Reshaping an antibody Fv against a YutD family protein

The target is a YutD family protein from the Terrabacteria group, possibly a single domain of it. Its site is built largely from strands, with adjoining loops and a helix, and mixes hydrophobic side chains with charged ones.

Target sequence: MIIVNGKVFELVKEYREAFNEQVFREKYTEALDKYDVIVGDISSNILRLKGFTTKDPTSPNYVKNIPDYINESCNYNCPYFILKRVKNNE

Starting antibody Fv: VH: QVQLTESGPGLVAPSQSLSITCTVSGFSVTDYNLHWVRQPPGKGLEWLVVIELEVMRTYNSALKSRLSISKDNSKSQVFLKMNSLQTDDTAMYYCARSTVLQYWGQGTTLTVSS VL: DIELTQSPATLSVTPGDSVSLSCRASQSVSRKLHWYQQKSHESPRLLIKYASTLESGIPSRFSGSGSGTDFTLSINSVETEDFGMYFCQQSSISRYTFGGGTKLEIK

Computed backbone of the complex, before any changes:
């Protein structure tokens, strides 16, 4: 369970130990507040964060696009993680 | 209150296909990972498959050619399908929630017999 | 895939004894090793997550230790309700695996 800006996240997937809570907190920006899923990937030792949503199937950020995003950014088996926003009391 | 309940056909003949349903309540199936785990009578636990956020599926490597997982968010249900059943697929089948398997259903028994 | 080897297969004890159950991984799982209890005719129950974190509602007589490849579940002063099966499980990679289990039985 991870808490950032009063939001609670579950780490739903982690590949190759990609998740570092301190680095995640440092990279988190309010631009991500509108998304309920966050994908982080590490390329050249730099964490990038991208927001996705479970709420709108027509969105270019709909969660079904996550595999394509990972394939584009993790071409060489790069570390990545996926966080899902959950209710505060879960 | 988080609950998971498995249901299935009980008895099937060899070579047929299986479909087992996990019905959940107390949470949205889009928010958490859902897993299937089985246990042959008197034996240990065998992890089968996970569906992560409706988009990613990872399968037990020995069984992946026979397994599929899907879900219906409007019915709060997750489905396990298995083809080409053999007698050694006889087991209790459980669904479980989350990245650490914190919540389990009570299981449903599948018997594969002529 | 990551193989988990549990030992011993069976452990016969008297209530009040203290015991340790072993789980060894075929490669490092860091601290992503979890312990479950399963009593006869019941679903598994999570006891310990991430090697050493006690799940809410689990008695403090249970504890876990280890990292990497070698892990231990300890039960201090076994109670009659503790008899049953104990499984370890790794979540280090997406293909989860369980150990073969240790049966804790009354002597």
């Amino acid at each position: 369970m991870i808490i950032v800006n009063g939001k609670v996240f579950e780490l739903v997937k982690e590949y190759r130990e990609a998740f570092n809570e301190q680095v995640f907190r440092e990279k988190y920006t309010e631009a991500l507040d509108k998304y309920d899923v966050i994908v982080g990937d590490i390329s050249s030792n730099i964490l990038r964060l991208k927001g996705f949503t479970t709420k709108d199937p027509t969105s270019p950020n709909y969660v079904k696009n996550i595999p394509d995003y990972i394939n584009e950014s993790c071409n060489y088996n790069c570390p990545y993680f996926i966080l899902k926003r959950v209710k505060n009391n879960e | 209150q988080v609950q998971l309940t498995e249901s299935g056909p009980g008895l099937v003949a060899p070579s047929q296909s299986l479909s087992i349903t996990c019905t959940v309540s107390g949470f949205s199936v889009t928010d958490y990972n859902l897993h299937w785990v089985r246990q042959p009578p008197g034996k240990g636990l065998e992890w089968l498959v996970v569906i992560e956020l409706e988009v990613m599926r990872t399968y037990n490597s020995a069984l992946k050619s026979r397994l599929s997982i899907s879900k219906d968010n409007s019915k709060s249900q997750v489905f396990l399908k298995m083809n080409s059943l053999q007698t050694d697929d006889t087991a209790m089948y459980y669904c479980a929630r989350s990245t650490v398997l914190q919540y389990w259903g009570q299981g449903t028994t599948l018997t594969v017999s002529s | 895939d990551i193989e988990l080897t549990q030992s011993p297969a069976t452990l016969s004890v008297t209530p009040g004894d203290s015991v340790s159950l072993s789980c060894r991984a075929s490669q490092s799982v860091s601290r992503k090793l979890h312990w479950y209890q399963q009593k006869s005719h019941e679903s598994p129950r999570l006891l310990i997550k991430y090697a050493s974190t006690l799940e809410s509602g689990i008695p403090s007589r249970f504890s876990g230790s280890g990292s990497g490849t070698d892990f231990t579940l300890s039960i201090n002063s076994v109670e009659t309700e503790d008899f049953g099966m104990y499984f370890c499980q790794q979540s280090s990679i997406s293909r989860y695996t369980f150990g073969g289990g240790t049966k804790l039985e009354i002597k």

None of these binders has been made or tested; structures and outcomes alike are computed. Numbering runs sequentially along each chain. Binder residues carry the label VH or VL, and numbered residues without a label are the target's.

At the start, VH Asp31, VH Glu52 and VL Lys32 form salt bridges with the target's Lys84, Lys13 and Glu14, respectively. VH Tyr32 lies against Glu10 and Val86, and VH Leu53 against Val12, Val37 and Lys84. Each mutant is built on the best design so far and compared with it, and its replacements carry forward only if it does better.

Is this binder improved by VH Asp31Tyr + VH Glu52Asp? Prediction: It appears not; binding worsens greatly. The original carboxylates pair with Lys84 and Lys13. Tyrosine removes one charge and aspartate shortens the reach of the other, so both salt bridges may suffer, though the mutant has no reliable pose in which to check.

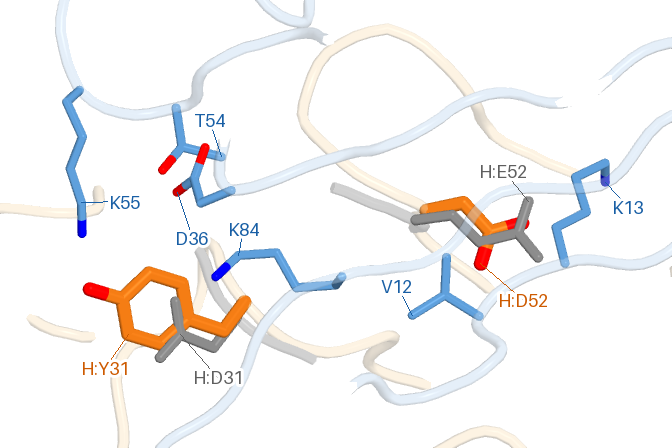
VH Asp31Tyr + VH Glu52Asp, laid onto the earlier pose near Lys13 and Lys84, with old side chains gray, new ones orange and target residues blue. These views use one predicted model apiece and draw its polar contacts as dashes; the text counts only contacts that most of the models share.

Does VH Thr99Leu + VL Ile93Glu improve binding, or is it a liability? Prediction: It improves binding greatly, and both replacements carry forward. VH Thr99 hydrogen bonds to Glu10 and the backbone of Leu11, whereas leucine simply nestles against Leu11. VL position 93 has no lasting contact before or after. Hydrophobic packing may help, as may putting a charge in place of an idle isoleucine, but we cannot separate the two.

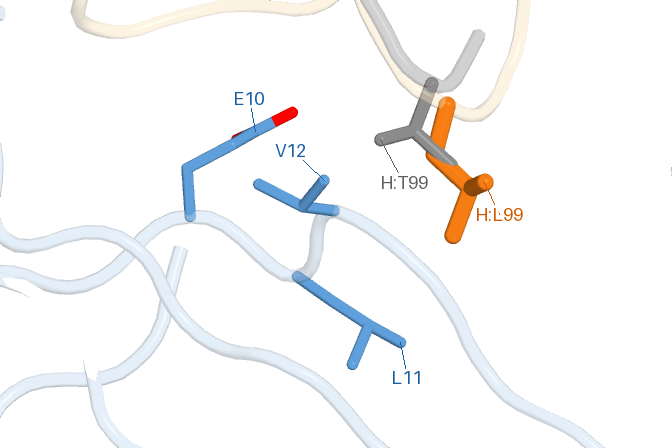
VH Thr99Leu beside the target's Glu10, Leu11 and Val12.

Briefly, what does VH Val55Tyr + VL Ser92Tyr do to binding? Prediction: Impairs it. VH Val55 touches Val63; tyrosine keeps that contact, hydrogen bonds to the Val63 backbone and reaches Lys64 and Pro67. Neither residue at VL position 92 engages the target steadily. The added contacts leave the setback unexplained.

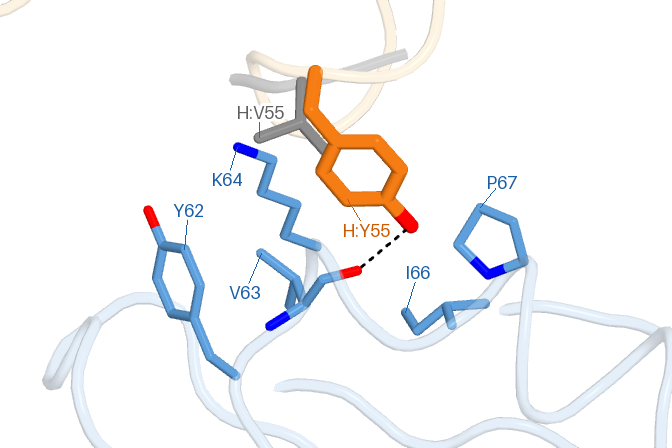
VH Val55Tyr with the target's Val63, Lys64 and Pro67.

What's the verdict on VL Ser92Tyr + VL Ser94Asn? Prediction: Unfavourable, with weaker binding. The tyrosine now rests against Arg16, where serine had no steady contact. However, VL Ser94 gives up its hydrogen bond to Lys13, and asparagine only grazes Lys13, Tyr15 and Tyr80. That exchange may cost more than the new packing returns.

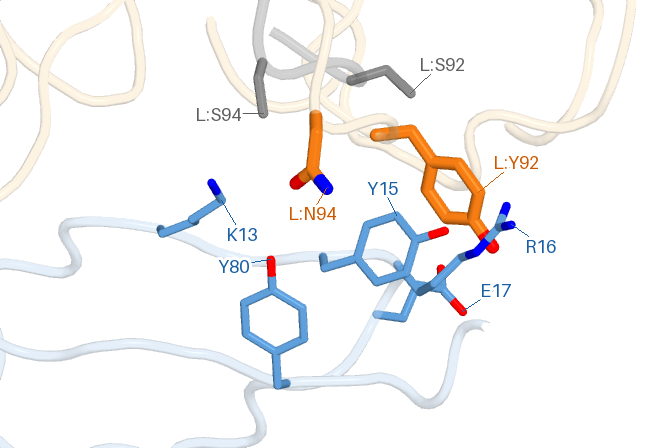
VL Ser92Tyr + VL Ser94Asn among the target's Lys13, Tyr15, Arg16 and Tyr80.

Would VH Leu53Val + VH Leu99Phe be a step backward for this binder? Prediction: Yes, binding worsens. The shorter valine still meets Val12 and Val37 but no longer reaches Lys84. Phenylalanine keeps the contact with Leu11 and adds Val12. Lost reach at VH position 53 is a plausible cause, although the bulkier ring could share the blame.

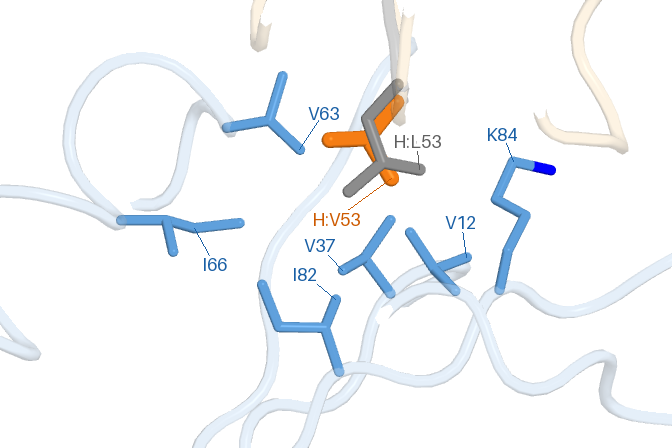
VH Leu53Val facing the target's Val12, Val37 and Lys84.

Weaker or stronger: the binder with VH Ser98Asn + VH Leu99Tyr? Prediction: Neither, so the pair is set aside. The hydrogen bond from VH Ser98 to Glu10 gives way to simple packing, while tyrosine keeps Leu11 and extends to Lys13. Losses and gains may cancel, and VH position 99 seems to have room for a ring.

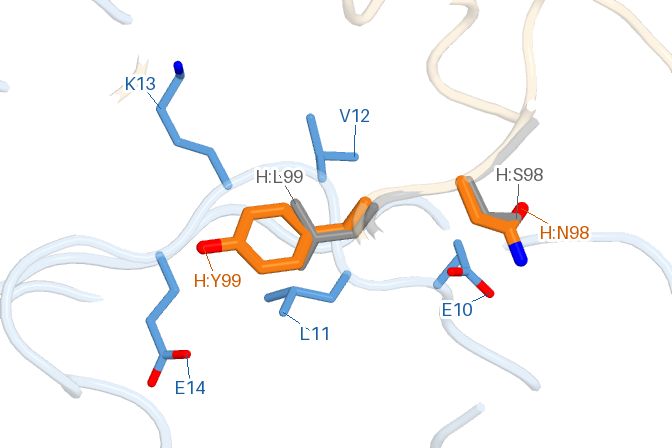
VH Ser98Asn + VH Leu99Tyr along the target's Glu10, Leu11 and Lys13.

Is this binder improved by VH Ser98Arg + VL Ser94Glu? Prediction: It appears not; binding worsens. Each serine's hydrogen bond becomes a salt bridge, arginine pairing with Glu10 and glutamate with Lys13. The charges match, so the contacts alone do not explain the result. Perhaps stripping water from these long side chains and holding them still costs more than the pairing repays.

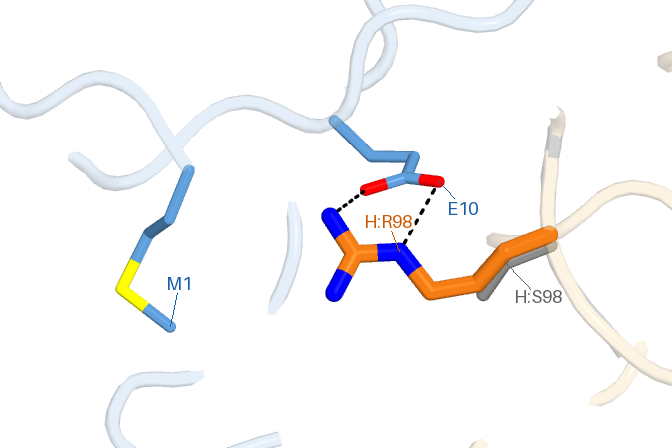
VH Ser98Arg near the target's Met1 and Glu10.

Does VH Phe27Leu + VH Tyr32Pro improve binding, or is it a liability? Prediction: It's a serious liability. VH Phe27 has only a glancing contact with Glu90 to lose. VH Tyr32, however, covers Glu10 and Val86 and hydrogen bonds to Glu90. Proline meets Val12 and Lys84 instead, and neighbouring VH Asp31 loses its salt bridge to Lys84. Proline's constrained backbone may be distorting the loop.

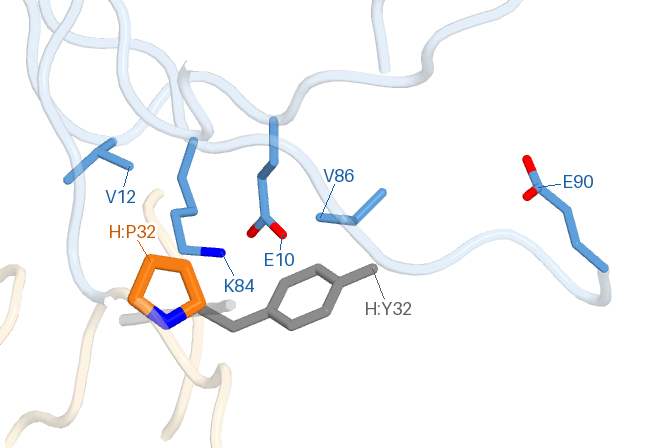
VH Tyr32Pro with the target's Glu10, Val12, Lys84, Val86 and Glu90.

Briefly, how does VH Gly26Tyr + VH Asn33Leu affect binding? Prediction: Impairs it severely. VH Gly26 merely brushes Glu90, while VH Asn33 sits against Val12 and hydrogen bonds to its backbone. The mutant cannot be placed on the target with confidence. Leucine may fit poorly so close to the strand, or the loop may need glycine's flexibility.

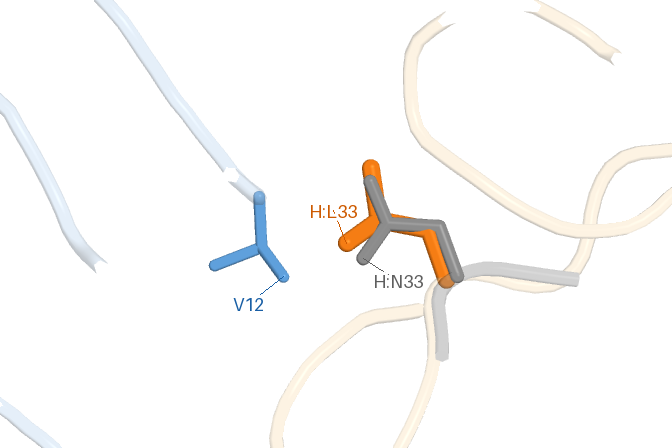
VH Asn33Leu next to the target's Val12.

What's the verdict on VH Phe27Tyr + VH Asp31Trp? Prediction: Unfavourable, with much weaker binding. VH Phe27 only skims Glu90, but VH Asp31 pairs with Lys84 and touches Val86, albeit near the like charge of Glu90. No dependable pose emerges. Once again an aromatic at VH position 31 accompanies a large loss, which suggests that a small acid suits Lys84 better.

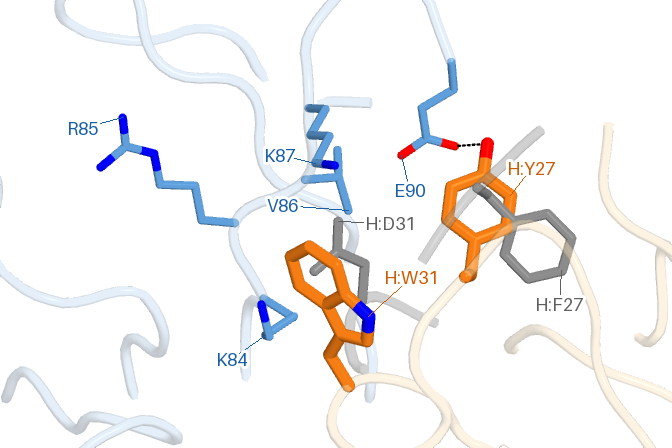
VH Phe27Tyr + VH Asp31Trp near the target's Lys84, Val86 and Glu90.

Would VH Tyr32Glu + VH Val55Pro be a step backward for this binder? Prediction: Yes, binding worsens sharply. The tyrosine lies on Glu10 and Val86 and bonds to Glu90, and the valine touches Val63; where their successors sit is uncertain. Glutamate could be repelled by the two target acids, and proline could bend the second VH binding loop.

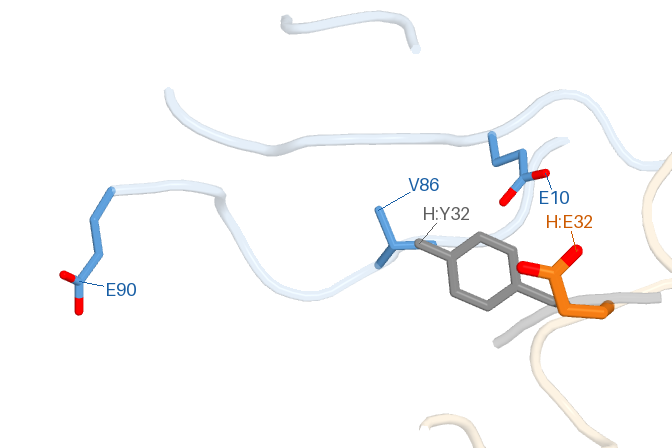
VH Tyr32Glu among the target's Glu10, Val86 and Glu90.

Weaker or stronger: the binder with VH Asn33Ala + VL Ser92Tyr? Prediction: Much stronger, and this becomes the best design so far. Alanine surrenders the asparagine's hydrogen bond to Val12 and hardly touches that residue. VL position 92, previously idle, now packs against Arg16 and joins it in a hydrogen bond between backbones. Elsewhere, VH Leu99 gains Lys13, VH Leu53 leaves Val12, and VH Glu52 trades its Lys13 salt bridge for packing.

Recall that VL Ser92Tyr also appears in two mutants that fare worse, so context matters. The small alanine may let the Fv settle into a position where the tyrosine becomes useful.

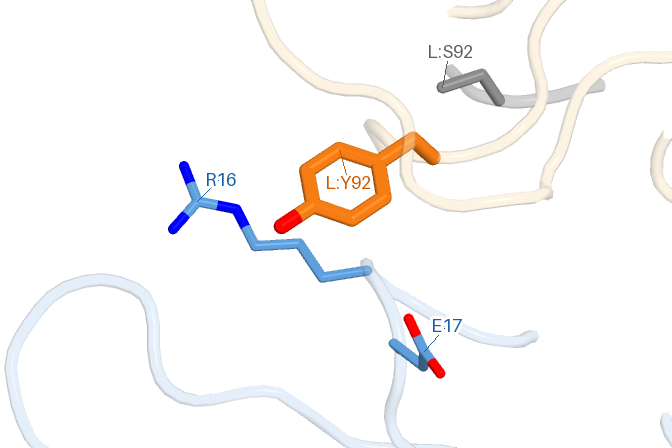
VL Ser92Tyr beside the target's Arg16 and Glu17.

Is this binder improved by VH Leu53Phe + VL Ser30Gly? Prediction: It appears not; binding is far weaker. VH Leu53 fits against Val37 and Lys84, and VL Ser30 hydrogen bonds to Glu17. Without a trustworthy pose for the mutant, we can only infer that the ring crowds its neighbours or that the serine's hydroxyl is missed.

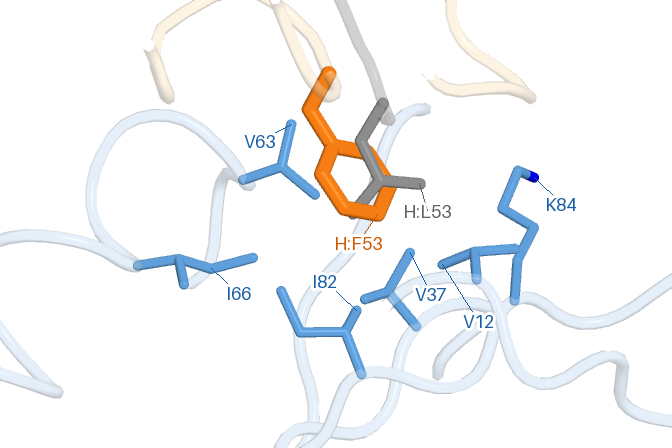
VH Leu53Phe facing the target's Val12, Val37, Ile82 and Lys84.

Does VH Val55Tyr + VL Lys32Ser improve binding, or is it a liability? Prediction: It improves binding, and we keep both replacements. Tyrosine retains the valine's contacts with Val63 and Lys64, adding packing and a hydrogen bond with Tyr62. Serine gives up the lysine's salt bridge to Glu14, but hydrogen bonds through both backbone and side chain to Glu17, which the lysine only leaned on.

Around them, the VL Arg31 backbone also bonds to Glu17, VL Tyr50 picks up Glu14, and VH Glu52 regains its salt bridge to Lys13 as VL Ser94 loses its bond there. The shorter serine may let its loop close around Glu17. Since VH Val55Tyr earlier belongs to a losing pair, we cannot call it helpful by itself.

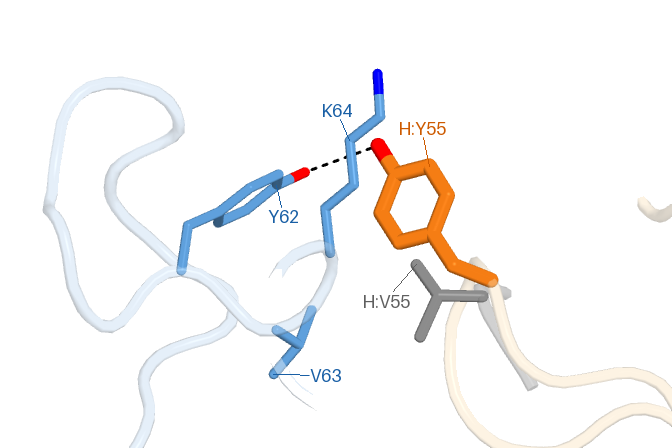
VH Val55Tyr with the target's Tyr62, Val63 and Lys64.

Briefly, what does VH Tyr32Thr + VL Tyr92Arg do to binding? Prediction: Impairs it. Threonine hydrogen bonds to Glu10 but loses the ring's packing on Glu10 and Val86. Arginine keeps the backbone bond and packing with Arg16, and even adds a hydrogen bond, yet it loses Glu17 and brings positive charge close to Arg16. Repulsion and lost aromatic surface are both plausible costs.

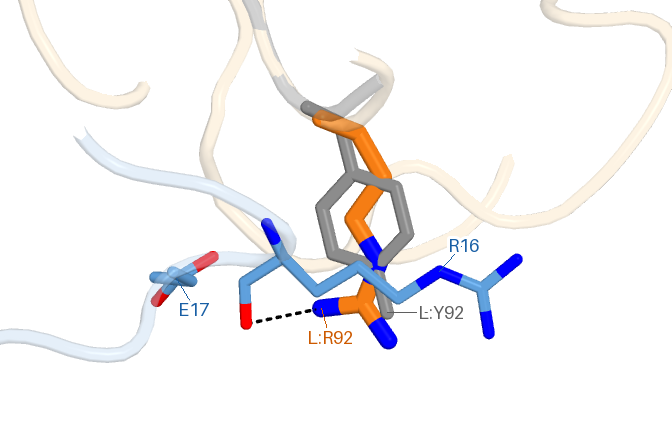
VL Tyr92Arg near the target's Arg16 and Glu17.

What's the verdict on VL Ser30Met + VL Tyr92Phe? Prediction: Neutral. Binding is essentially unchanged, and neither replacement is kept. Methionine packs against Glu17 in place of the serine's hydrogen bond. Phenylalanine reproduces the tyrosine's contacts with Arg16 and Glu17, backbone bond included, which suggests that the ring's hydroxyl is dispensable.

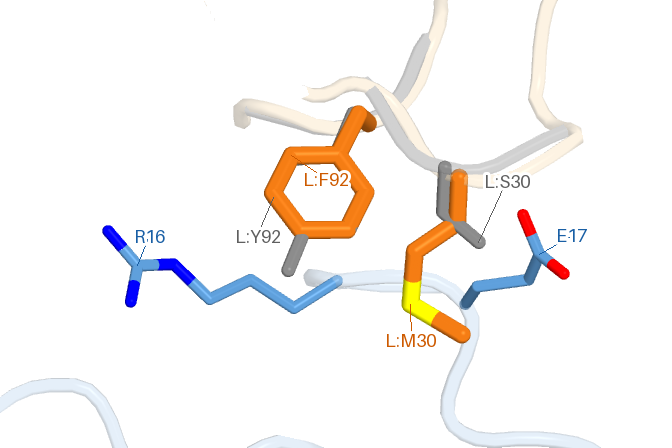
VL Ser30Met + VL Tyr92Phe around the target's Arg16 and Glu17.

Would VH Leu99Met + VL Ser32Glu be a step backward for this binder? Prediction: Yes, a long one, with far weaker binding. VH Leu99 lies across Leu11, Lys13 and Glu14, and VL Ser32 bonds to Glu17. The mutant finds no convincing pose. Methionine is a fairly conservative change, so suspicion falls mainly on placing a new acid near Glu14 and Glu17.

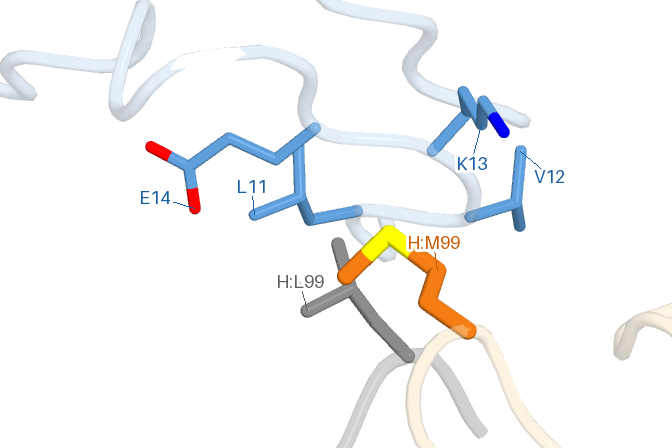
VH Leu99Met along the target's Leu11, Lys13 and Glu14.

Weaker or stronger: the binder with VH Leu99Ala + VL Ser94Asp? Prediction: Neither, and the best design so far stands. Alanine loses the leucine's packing on Leu11, Lys13 and Glu14, and only skims the strand. Aspartate turns the serine's faint contacts into a salt bridge with Lys13 and packing against Tyr15. One change may offset the other, or neither may matter much.

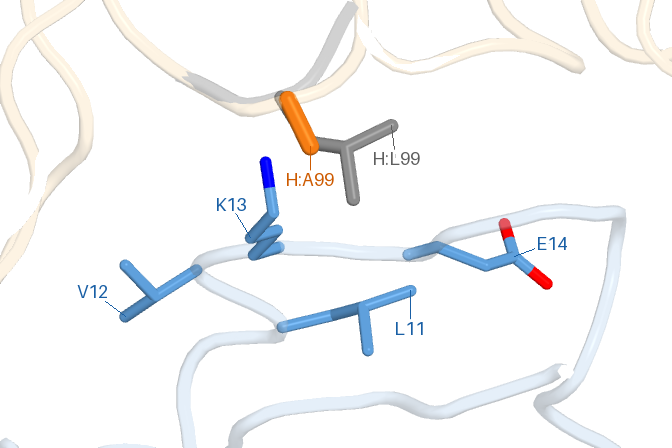
VH Leu99Ala beside the target's Leu11, Val12, Lys13 and Glu14.

The best design overall therefore carries VH Asn33Ala + VH Val55Tyr + VH Thr99Leu + VL Lys32Ser + VL Ser92Tyr + VL Ile93Glu. It is predicted to bind far better than the starting Fv, and its interface is modelled with confidence.

Final design: VH: QVQLTESGPGLVAPSQSLSITCTVSGFSVTDYALHWVRQPPGKGLEWLVVIELEYMRTYNSALKSRLSISKDNSKSQVFLKMNSLQTDDTAMYYCARSLVLQYWGQGTTLTVSS VL: DIELTQSPATLSVTPGDSVSLSCRASQSVSRSLHWYQQKSHESPRLLIKYASTLESGIPSRFSGSGSGTDFTLSINSVETEDFGMYFCQQSYESRYTFGGGTKLEIK

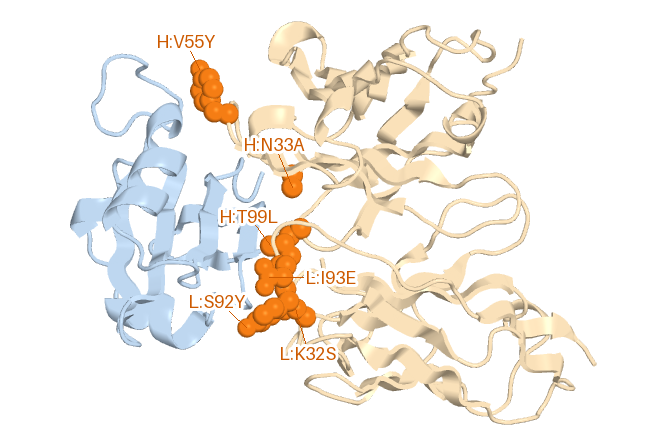
The whole final complex, with the target pale blue, the binder pale orange and side chains that differ from the start as orange spheres.

So what does this target want from a binder? Because the replacements come in pairs, each preference is an inference. On VH, the predictions favour acids at positions 31 and 52 to meet Lys84 and Lys13, an aromatic at 32 over Glu10 and Val86, and a small residue at 33. They favour a medium aliphatic side chain at VH position 53 against Val37 and Lys84, with VH Tyr55 beside Tyr62 and the helix, and the unvaried VH Met56 against Lys13, Ile66 and Ile82. Leucine serves at VH position 99, though tyrosine and alanine are tolerated with suitable partners.

On VL, the predictions favour a close grip on Arg16 and Glu17. Positions 30 to 32 offer hydrogen bonds to Glu17, with a small polar residue at 32, while VL Tyr50 attends to Glu14. An aromatic at VL position 92 lies on Arg16, paying off in the company of VH Ala33, and VL Glu93 ends up in a salt bridge with the same arginine.

The predictions argue against aromatics at VH positions 31 and 53, proline at VH positions 32 and 55, and like charges beside Glu10, Arg16 or Glu17. They also warn against judging a replacement by its contacts alone, since even new salt bridges can accompany weaker predicted binding.